Our target is a bacterial 3'-5' exonuclease domain-containing protein.

Target sequence: MNIVYFDLETQNTFDDVGGRNHIADLKLACGVTWSTDRNDFAVYWEKDATALIAELKSADRVIGFNNINFDYEVLRPYAPAENFRALRTTDMLADIFRTLGFRLSLDSLAKACLGAAKTADGLQSVAWFRAGELDKVAEYCKSDVDITRRVYEFGRDNGFVHYYSKLGSKLKVQVNWK

Starting minibinder: NFWSGLSNAERTAIYAGISRLAYFLVEIKPSGISKAEYEELMAFREELVELQDNPDKITEDNRRRLVAANERLAAQ

Folding the sequences together gives this model.
Amino acid sequence: MNIVYFDLETQNTFDDVGGRNHIADLKLACGVTWSTDRNDFAVYWEKDATALIAELKSADRVIGFNNINFDYEVLRPYAPAENFRALRTTDMLADIFRTLGFRLSLDSLAKACLGAAKTADGLQSVAWFRAGELDKVAEYCKSDVDITRRVYEFGRDNGFVHYYSKLGSKLKVQVNWK
Amino acid sequence: NFWSGLSNAERTAIYAGISRLAYFLVEIKPSGISKAEYEELMAFREELVELQDNPDKITEDNRRRLVAANERLAAQ
Repeated sequence: MNIVYFDLETQNTFDDVGGRNHIADLKLACGVTWSTDRNDFAVYWEKDATALIAELKSADRVIGFNNINFDYEVLRPYAPAENFRALRTTDMLADIFRTLGFRLSLDSLAKACLGAAKTADGLQSVAWFRAGELDKVAEYCKSDVDITRRVYEFGRDNGFVHYYSKLGSKLKVQVNWK
Repeated sequence: NFWSGLSNAERTAIYAGISRLAYFLVEIKPSGISKAEYEELMAFREELVELQDNPDKITEDNRRRLVAANERLAAQ
């Protein structure tokens, strides 16, 4: 079974493209996968978008965070005929939202499950892209894919994930990722 | 005990309920309850957070009170 963990970074912010209804205008800066068959990362730039989508299609499972409502919408312009709903996706945010009725951040899950702190965000990633610091964009995206994988594995192995509430309480939400 | 007799779905609902109670009280902040009731629910929330790590101590009364609190807060 080839499991592919996936995240991407964009060239633009929502402010740059006129709001949250314009995800397809954000444009791919960098996509990163981690494949259980390769046991390694793969880095895809905008010119490589077709190859990235081909890897996602070949995967027995694609694991991500908000892929359905964000990442696949960023990718759609690069393959307009592609049915992204046919990808074999586990979207951790979608699963958690189905249980709770509200959204959590990946950072909250990472802190509570792993003791891991993110040192950057998507705005910083756009700034690096625009400055031509592509190695920083790729390393940030790899870090997010690694965090995504480790949060998924925690939930798979324990049957739940942790998160922190706004006031710092550590809470559990059940997941079914076995 | 009470917890051991629950299905996986019932256990999931209890943990989700604790998360929803915390969300309603901390993130949304209800406007249709008294300060005294709000403080009482905040204390109940803290009790339930501790019980997540000791689920064999979760009682039927805890679940009943949790369900009622969430129904009241969701109506806000």

Every structure and outcome here is a model's prediction, with no assay behind it.

We begin by changing the binder's Tyr15 to Glu, Ala16 to Gln, Glu27 to Tyr and Val49 to Ile. The model expects binding to fall sharply. In the parent, our best design so far, Tyr15 lies against the target's Lys172 and Gln174, Ala16 grazes Thr99 and Leu100, Glu27 touches Lys166, and Val49 rests on Ser169. The mutant cannot be placed reliably, so we cannot single out a cause.

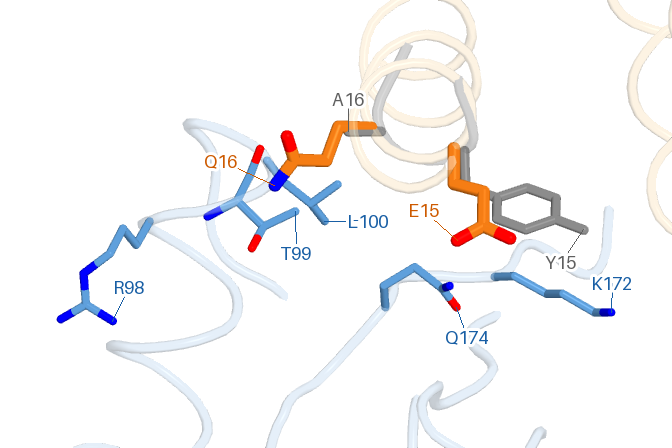
Tyr15 to Glu and Ala16 to Gln, overlaid on the parent's pose near Thr99, Leu100, Lys172 and Gln174, with old side chains gray, new ones orange and target residues blue. Only one of the repeated predictions is pictured each time, with dashes for its possible hydrogen bonds; some don't hold up in repeat predictions, and the text doesn't count them.

Now take Tyr15 to His, Val26 to Phe, Arg45 to Lys and Gln52 to Leu. Against the parent, the predicted advantage goes heavily to the parent. There, Val26 packs against the target's Lys166 and Leu167, Arg45 hydrogen-bonds to Ser169, and Gln52 to the backbone of Lys170 and Lys172. Leucine's side chain cannot make such bonds, though without a trustworthy pose that is only one suspect.

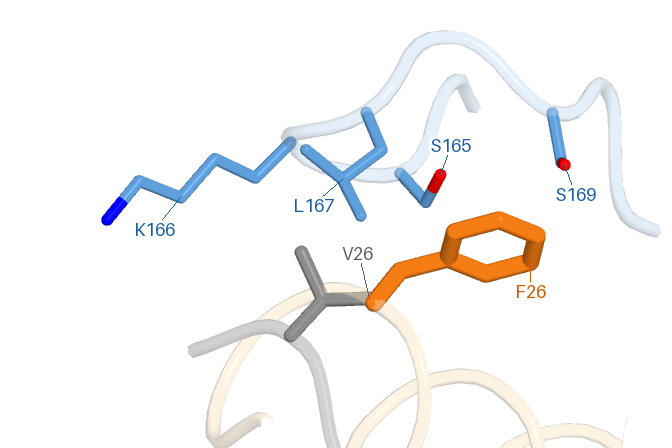
Val26 to Phe, beside the target's Ser165, Lys166, Leu167 and Ser169.

With Tyr15 to Asp and Val26 to Trp, computed affinity is far down. One mutation removes a ring from the target's Lys172 and Gln174, and the other puts a bulky ring by Lys166 and Leu167. Either could explain why no convincing complex emerges.

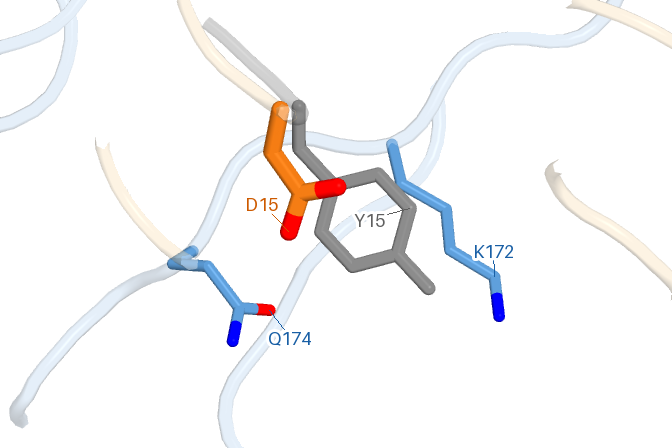
Tyr15 to Asp, overlaid on the parent's pose by the target's Lys172 and Gln174.

For Glu39 to Asp and Glu40 to Ser in the binder's second helix, with Asn62 to Leu and Arg63 to Phe in its third, the model expects binding to rise. None of these positions touches the target steadily, before or after, so contacts do not explain the gain. All four go forward in our new parent.

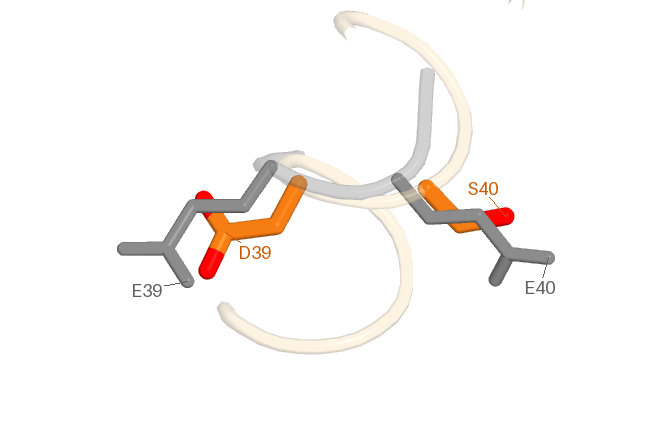
Glu39 to Asp and Glu40 to Ser, with no target residue near enough to show.

Set Arg45 to Val, Val49 to Ala, Gln52 to Met and Asp53 to Glu against that parent, and the modelled contest goes to the parent by a wide margin. Glu53 preserves the salt bridge to the target's Lys172, but Val45 loses Ser169 and Ala49 only brushes it. Met52 keeps a main-chain bond to Lys172 while giving up glutamine's side-chain bonds. New contacts with the target's Lys166 and Leu167 apparently cannot compensate.

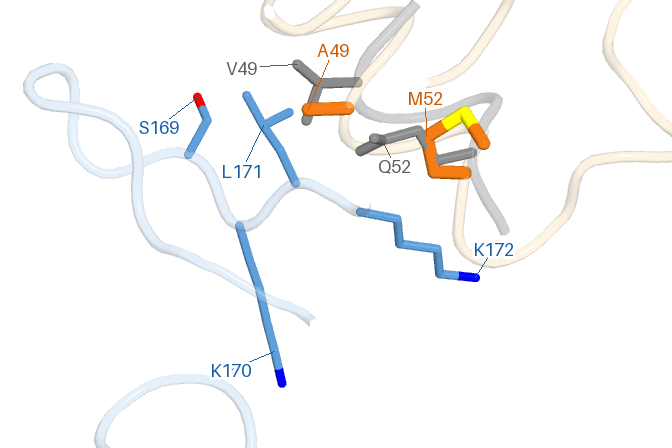
Gln52 to Met and Val49 to Ala, along the target's Ser169 to Lys172.

Next is Arg45 to Gln alone, and predicted affinity is up. The hydrogen bond to the target's Ser169 gives way to packing on Leu167, which the binder's Leu25 and Met42 now also touch, while Glu27 leaves Lys166. Better cover for that hydrophobic leucine may be the reason. This becomes the parent.

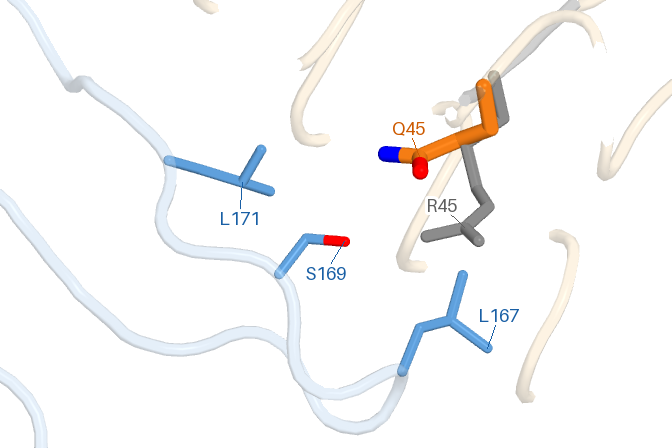
Arg45 to Gln, near the target's Leu167, Ser169 and Leu171.

For Ala22 to Tyr, in the first helix, the model expects binding to fall. Alanine scarcely reaches the target, whereas tyrosine packs against Ser165 and Leu171 and hydrogen-bonds to the Lys166 backbone. The binder's Glu27 also gains a salt bridge to Lys166. But Leu25 and Met42 lose the target's Leu167, and Val26 loses Lys166, so the ring seems to displace its neighbours.

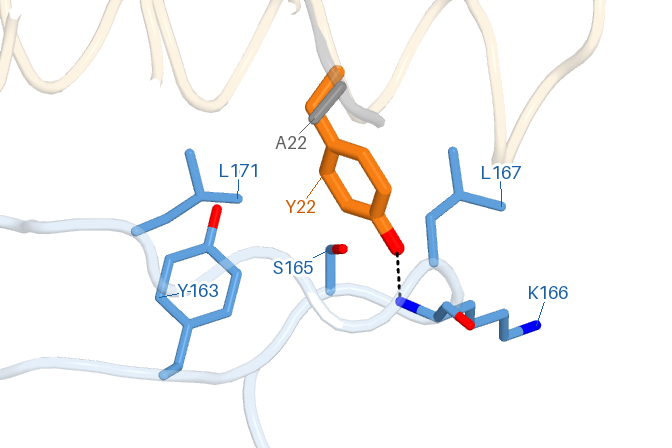
Ala22 to Tyr, among the target's Tyr163, Ser165, Lys166, Leu167 and Leu171.

Compare Tyr23 to Leu with the parent, and the prediction strongly favors the parent. Tyr23 packs against the target's Phe102, and with leucine the model finds no dependable pose. Hydrophobicity alone seems insufficient here, perhaps because Phe102 needs a flat aromatic partner.

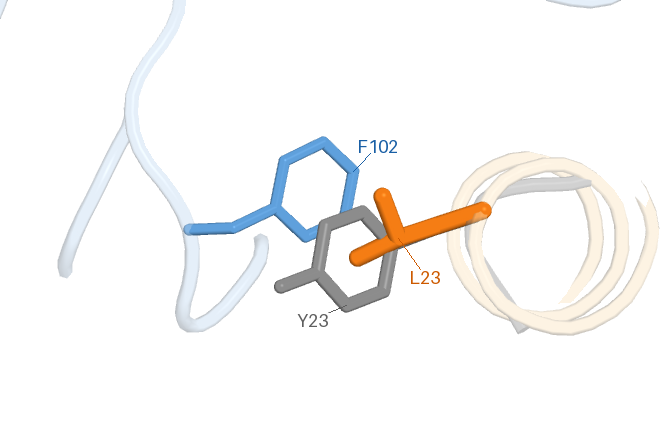
Tyr23 to Leu, overlaid on the parent's pose beside the target's Phe102.

With Asp53 to Ser, computed affinity drops steeply. This binder loop residue forms a salt bridge with the target's Lys172, which a short, neutral serine cannot do. The pose becomes uncertain, suggesting that the charge pair is an anchor.

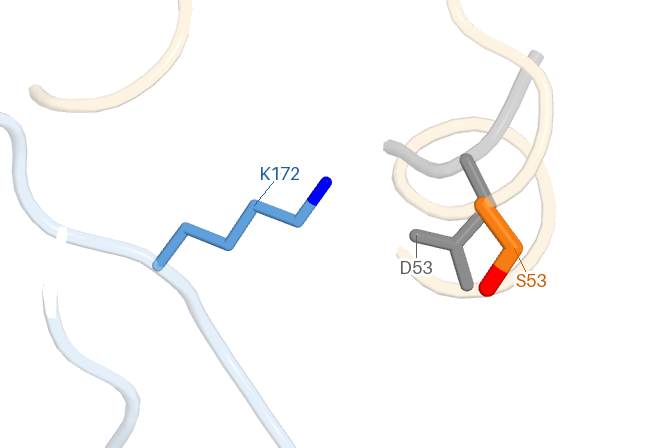
Asp53 to Ser, next to the target's Lys172.

For Ala16 to Pro with Tyr23 to Arg, the model expects much weaker binding. Pro16 meets the target's Thr99 and Arg23 still meets Phe102, but the binder's Tyr15 loses Gln174 and Gln45 loses Leu167. Proline may distort the helix, or arginine may replace the ring poorly; we cannot separate the two.

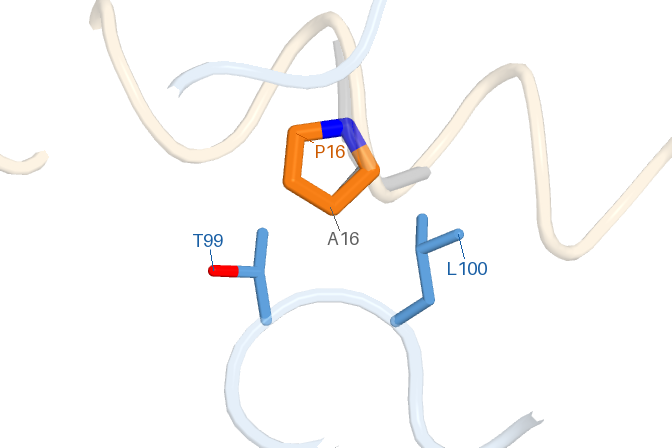
Ala16 to Pro, by the target's Thr99 and Leu100.

Put Tyr15 to Phe beside the parent, and the parent holds a large predicted lead. We have removed only a hydroxyl. The ring keeps the target's Gln174 but loses Lys172, and the binder's Gln45 comes off Leu167. The hydroxyl may help seat the ring, although we see no hydrogen bond to the target that would account for it.

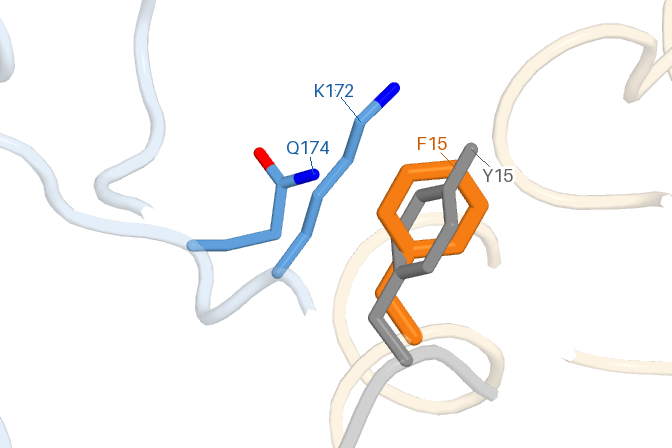
Tyr15 to Phe, facing the target's Lys172 and Gln174.

With Tyr15 to Thr and Gln52 to Tyr, modelled affinity is far lower. Both parent residues touch the target's Lys172. Threonine lacks the ring's reach, and tyrosine lacks the amide that bonds to the target's strand backbone. With no reliable pose, these remain inferences.

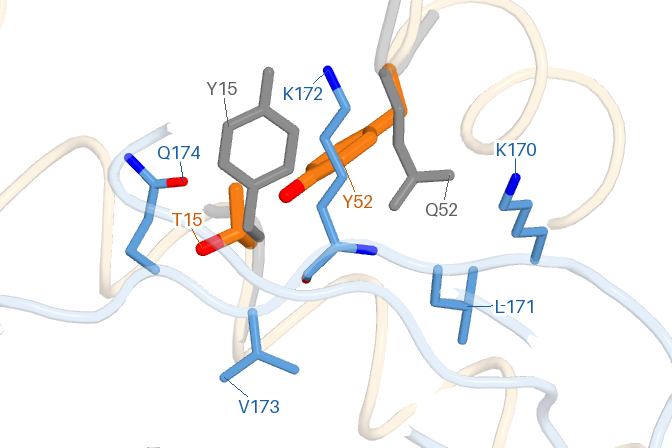
Gln52 to Tyr and Tyr15 to Thr, overlaid on the parent's pose along the target's Lys170 to Gln174.

For Ala22 to Asp with Gln45 to Arg, the model expects binding to rise. Asp22 hydrogen-bonds to the target's Ser165 and packs against Leu171, while Arg45 bonds to both Ser165 and Ser169. The binder's Thr12 gains hydrogen bonds to Gln174 and Arg20 settles against Leu100, though Leu25, Met42 and position 45 release Leu167.

Notice that this mutant differs from our earlier Arg45 parent only by Asp22. That points to the aspartate, which probably completes a polar network around the target's serines. We carry both mutations forward.

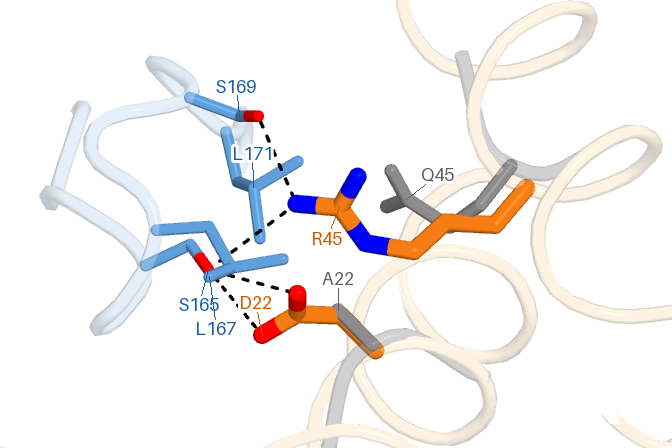
Gln45 to Arg and Ala22 to Asp, near the target's Ser165, Leu167, Ser169 and Leu171.

Weigh Ile18 to Trp against this parent, and the computed advantage lies firmly with the parent. Isoleucine just brushes the target's Leu171, and tryptophan makes no lasting contact. The binder also loses Thr12's bonds to Gln174 and Arg20's packing on Leu100, so the bulk may shift the first helix.

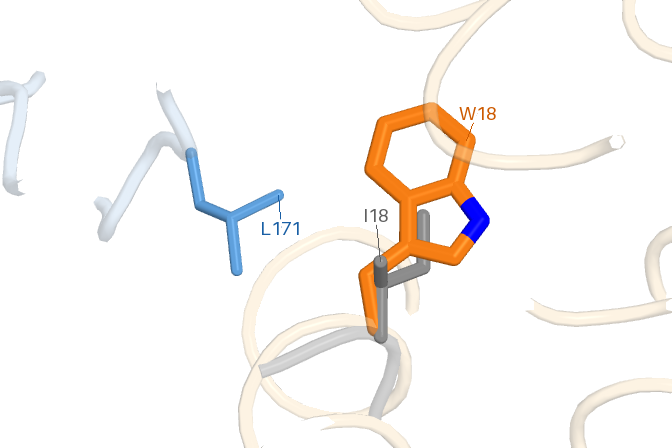
Ile18 to Trp, near the target's Leu171.

With Tyr15 to Leu, Ala16 to Ser, Arg20 to Leu and Glu27 to Gln, predicted affinity is far down. Leu15 loses the target's Lys172, Ser16 stays on Thr99, and Gln27 hardly reaches Lys166. Leu20 touches Phe102 but forfeits arginine's hydrogen bonds to the backbone of Thr99 and Leu100. Any of these losses could contribute, despite a new bond from the binder's Ser19 to the Lys172 backbone.

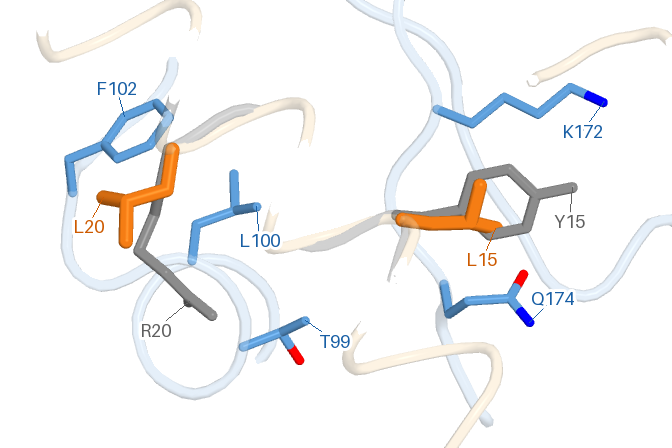
Arg20 to Leu and Tyr15 to Leu, with the target's Thr99, Leu100, Phe102, Lys172 and Gln174.

For Val26 to Asn, the model expects binding to fall. Asparagine keeps the target's Leu167 but loses Lys166, while the binder's Asp22 loses its bond to Ser165 and Arg20 its packing on Leu100. A polar amide probably suits these nonpolar side-chain surfaces less well than valine does.

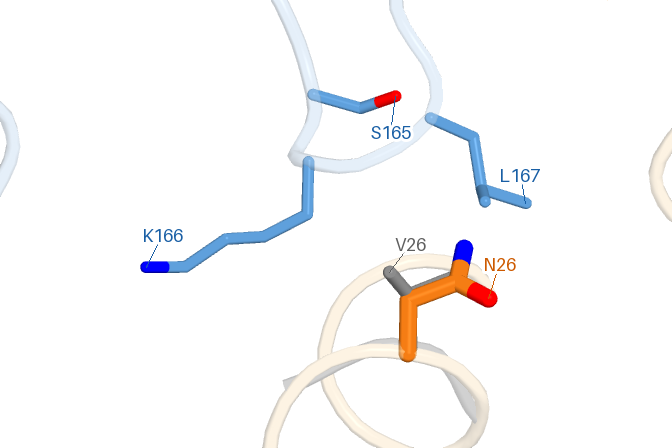
Val26 to Asn, beside the target's Ser165, Lys166 and Leu167.

Match Tyr15 to Gly and Ala16 to Met against the parent, and the parent is predicted to be far ahead. Met16 stays on the target's Thr99, but glycine leaves Gln174 and only skims Lys172. The binder's Ser19 gains a bond to the Lys172 backbone, while Thr12's bonds and Arg20's packing on Leu100 disappear. Losing the ring plausibly matters, and glycine may also loosen the helix.

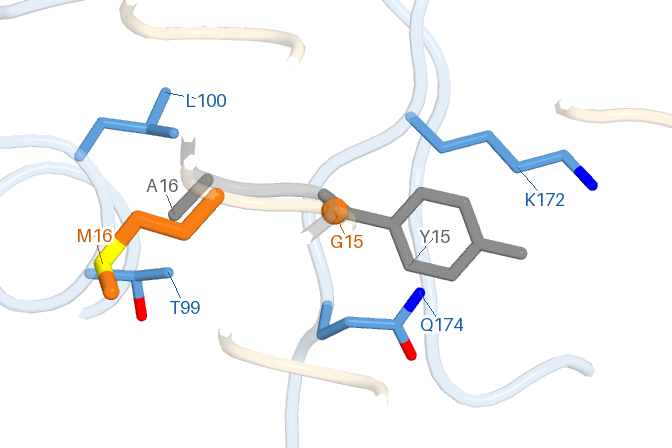
Tyr15 to Gly and Ala16 to Met, with the target's Thr99, Leu100, Lys172 and Gln174.

Our best design therefore carries Ala22 to Asp, Glu39 to Asp, Glu40 to Ser, Asn62 to Leu and Arg63 to Phe, with arginine restored at 45. Its interface is confidently modelled, and it is predicted to bind far better than the start.

Its sequence: NFWSGLSNAERTAIYAGISRLDYFLVEIKPSGISKAEYDSLMAFREELVELQDNPDKITEDLFRRLVAANERLAAQ

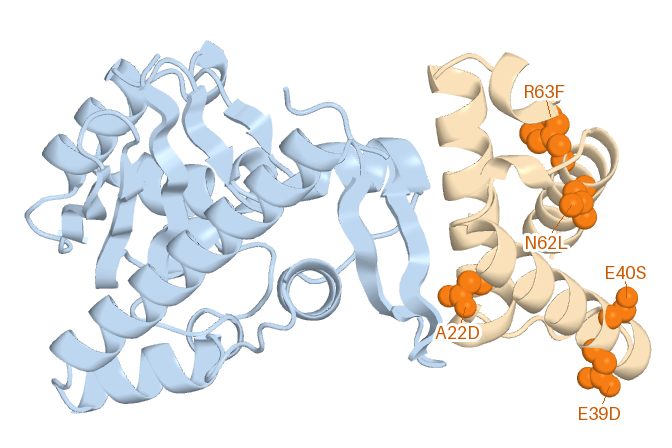
The final complex, with the target pale blue, the binder pale orange and side chains that differ from the start as orange spheres.

So what does this target want? The predictions favor tyrosine at binder position 15 against the target's Lys172 and Gln174, tyrosine at 23 against Phe102, and an acid at 53 for Lys172. They favor a compact hydrophobic side chain at 26, over Lys166 and Leu167, and Asp22 with Arg45 for Ser165 and Ser169. With alanine at 22, glutamine does better at 45. Arg20 and Gln52 bond to the target's backbone and look worth keeping, though neither was changed alone.

The predictions discourage large rings at 18 and 22, a polar amide at 26, removing the charge at 53, and replacing either tyrosine, even with something as close as phenylalanine at 15.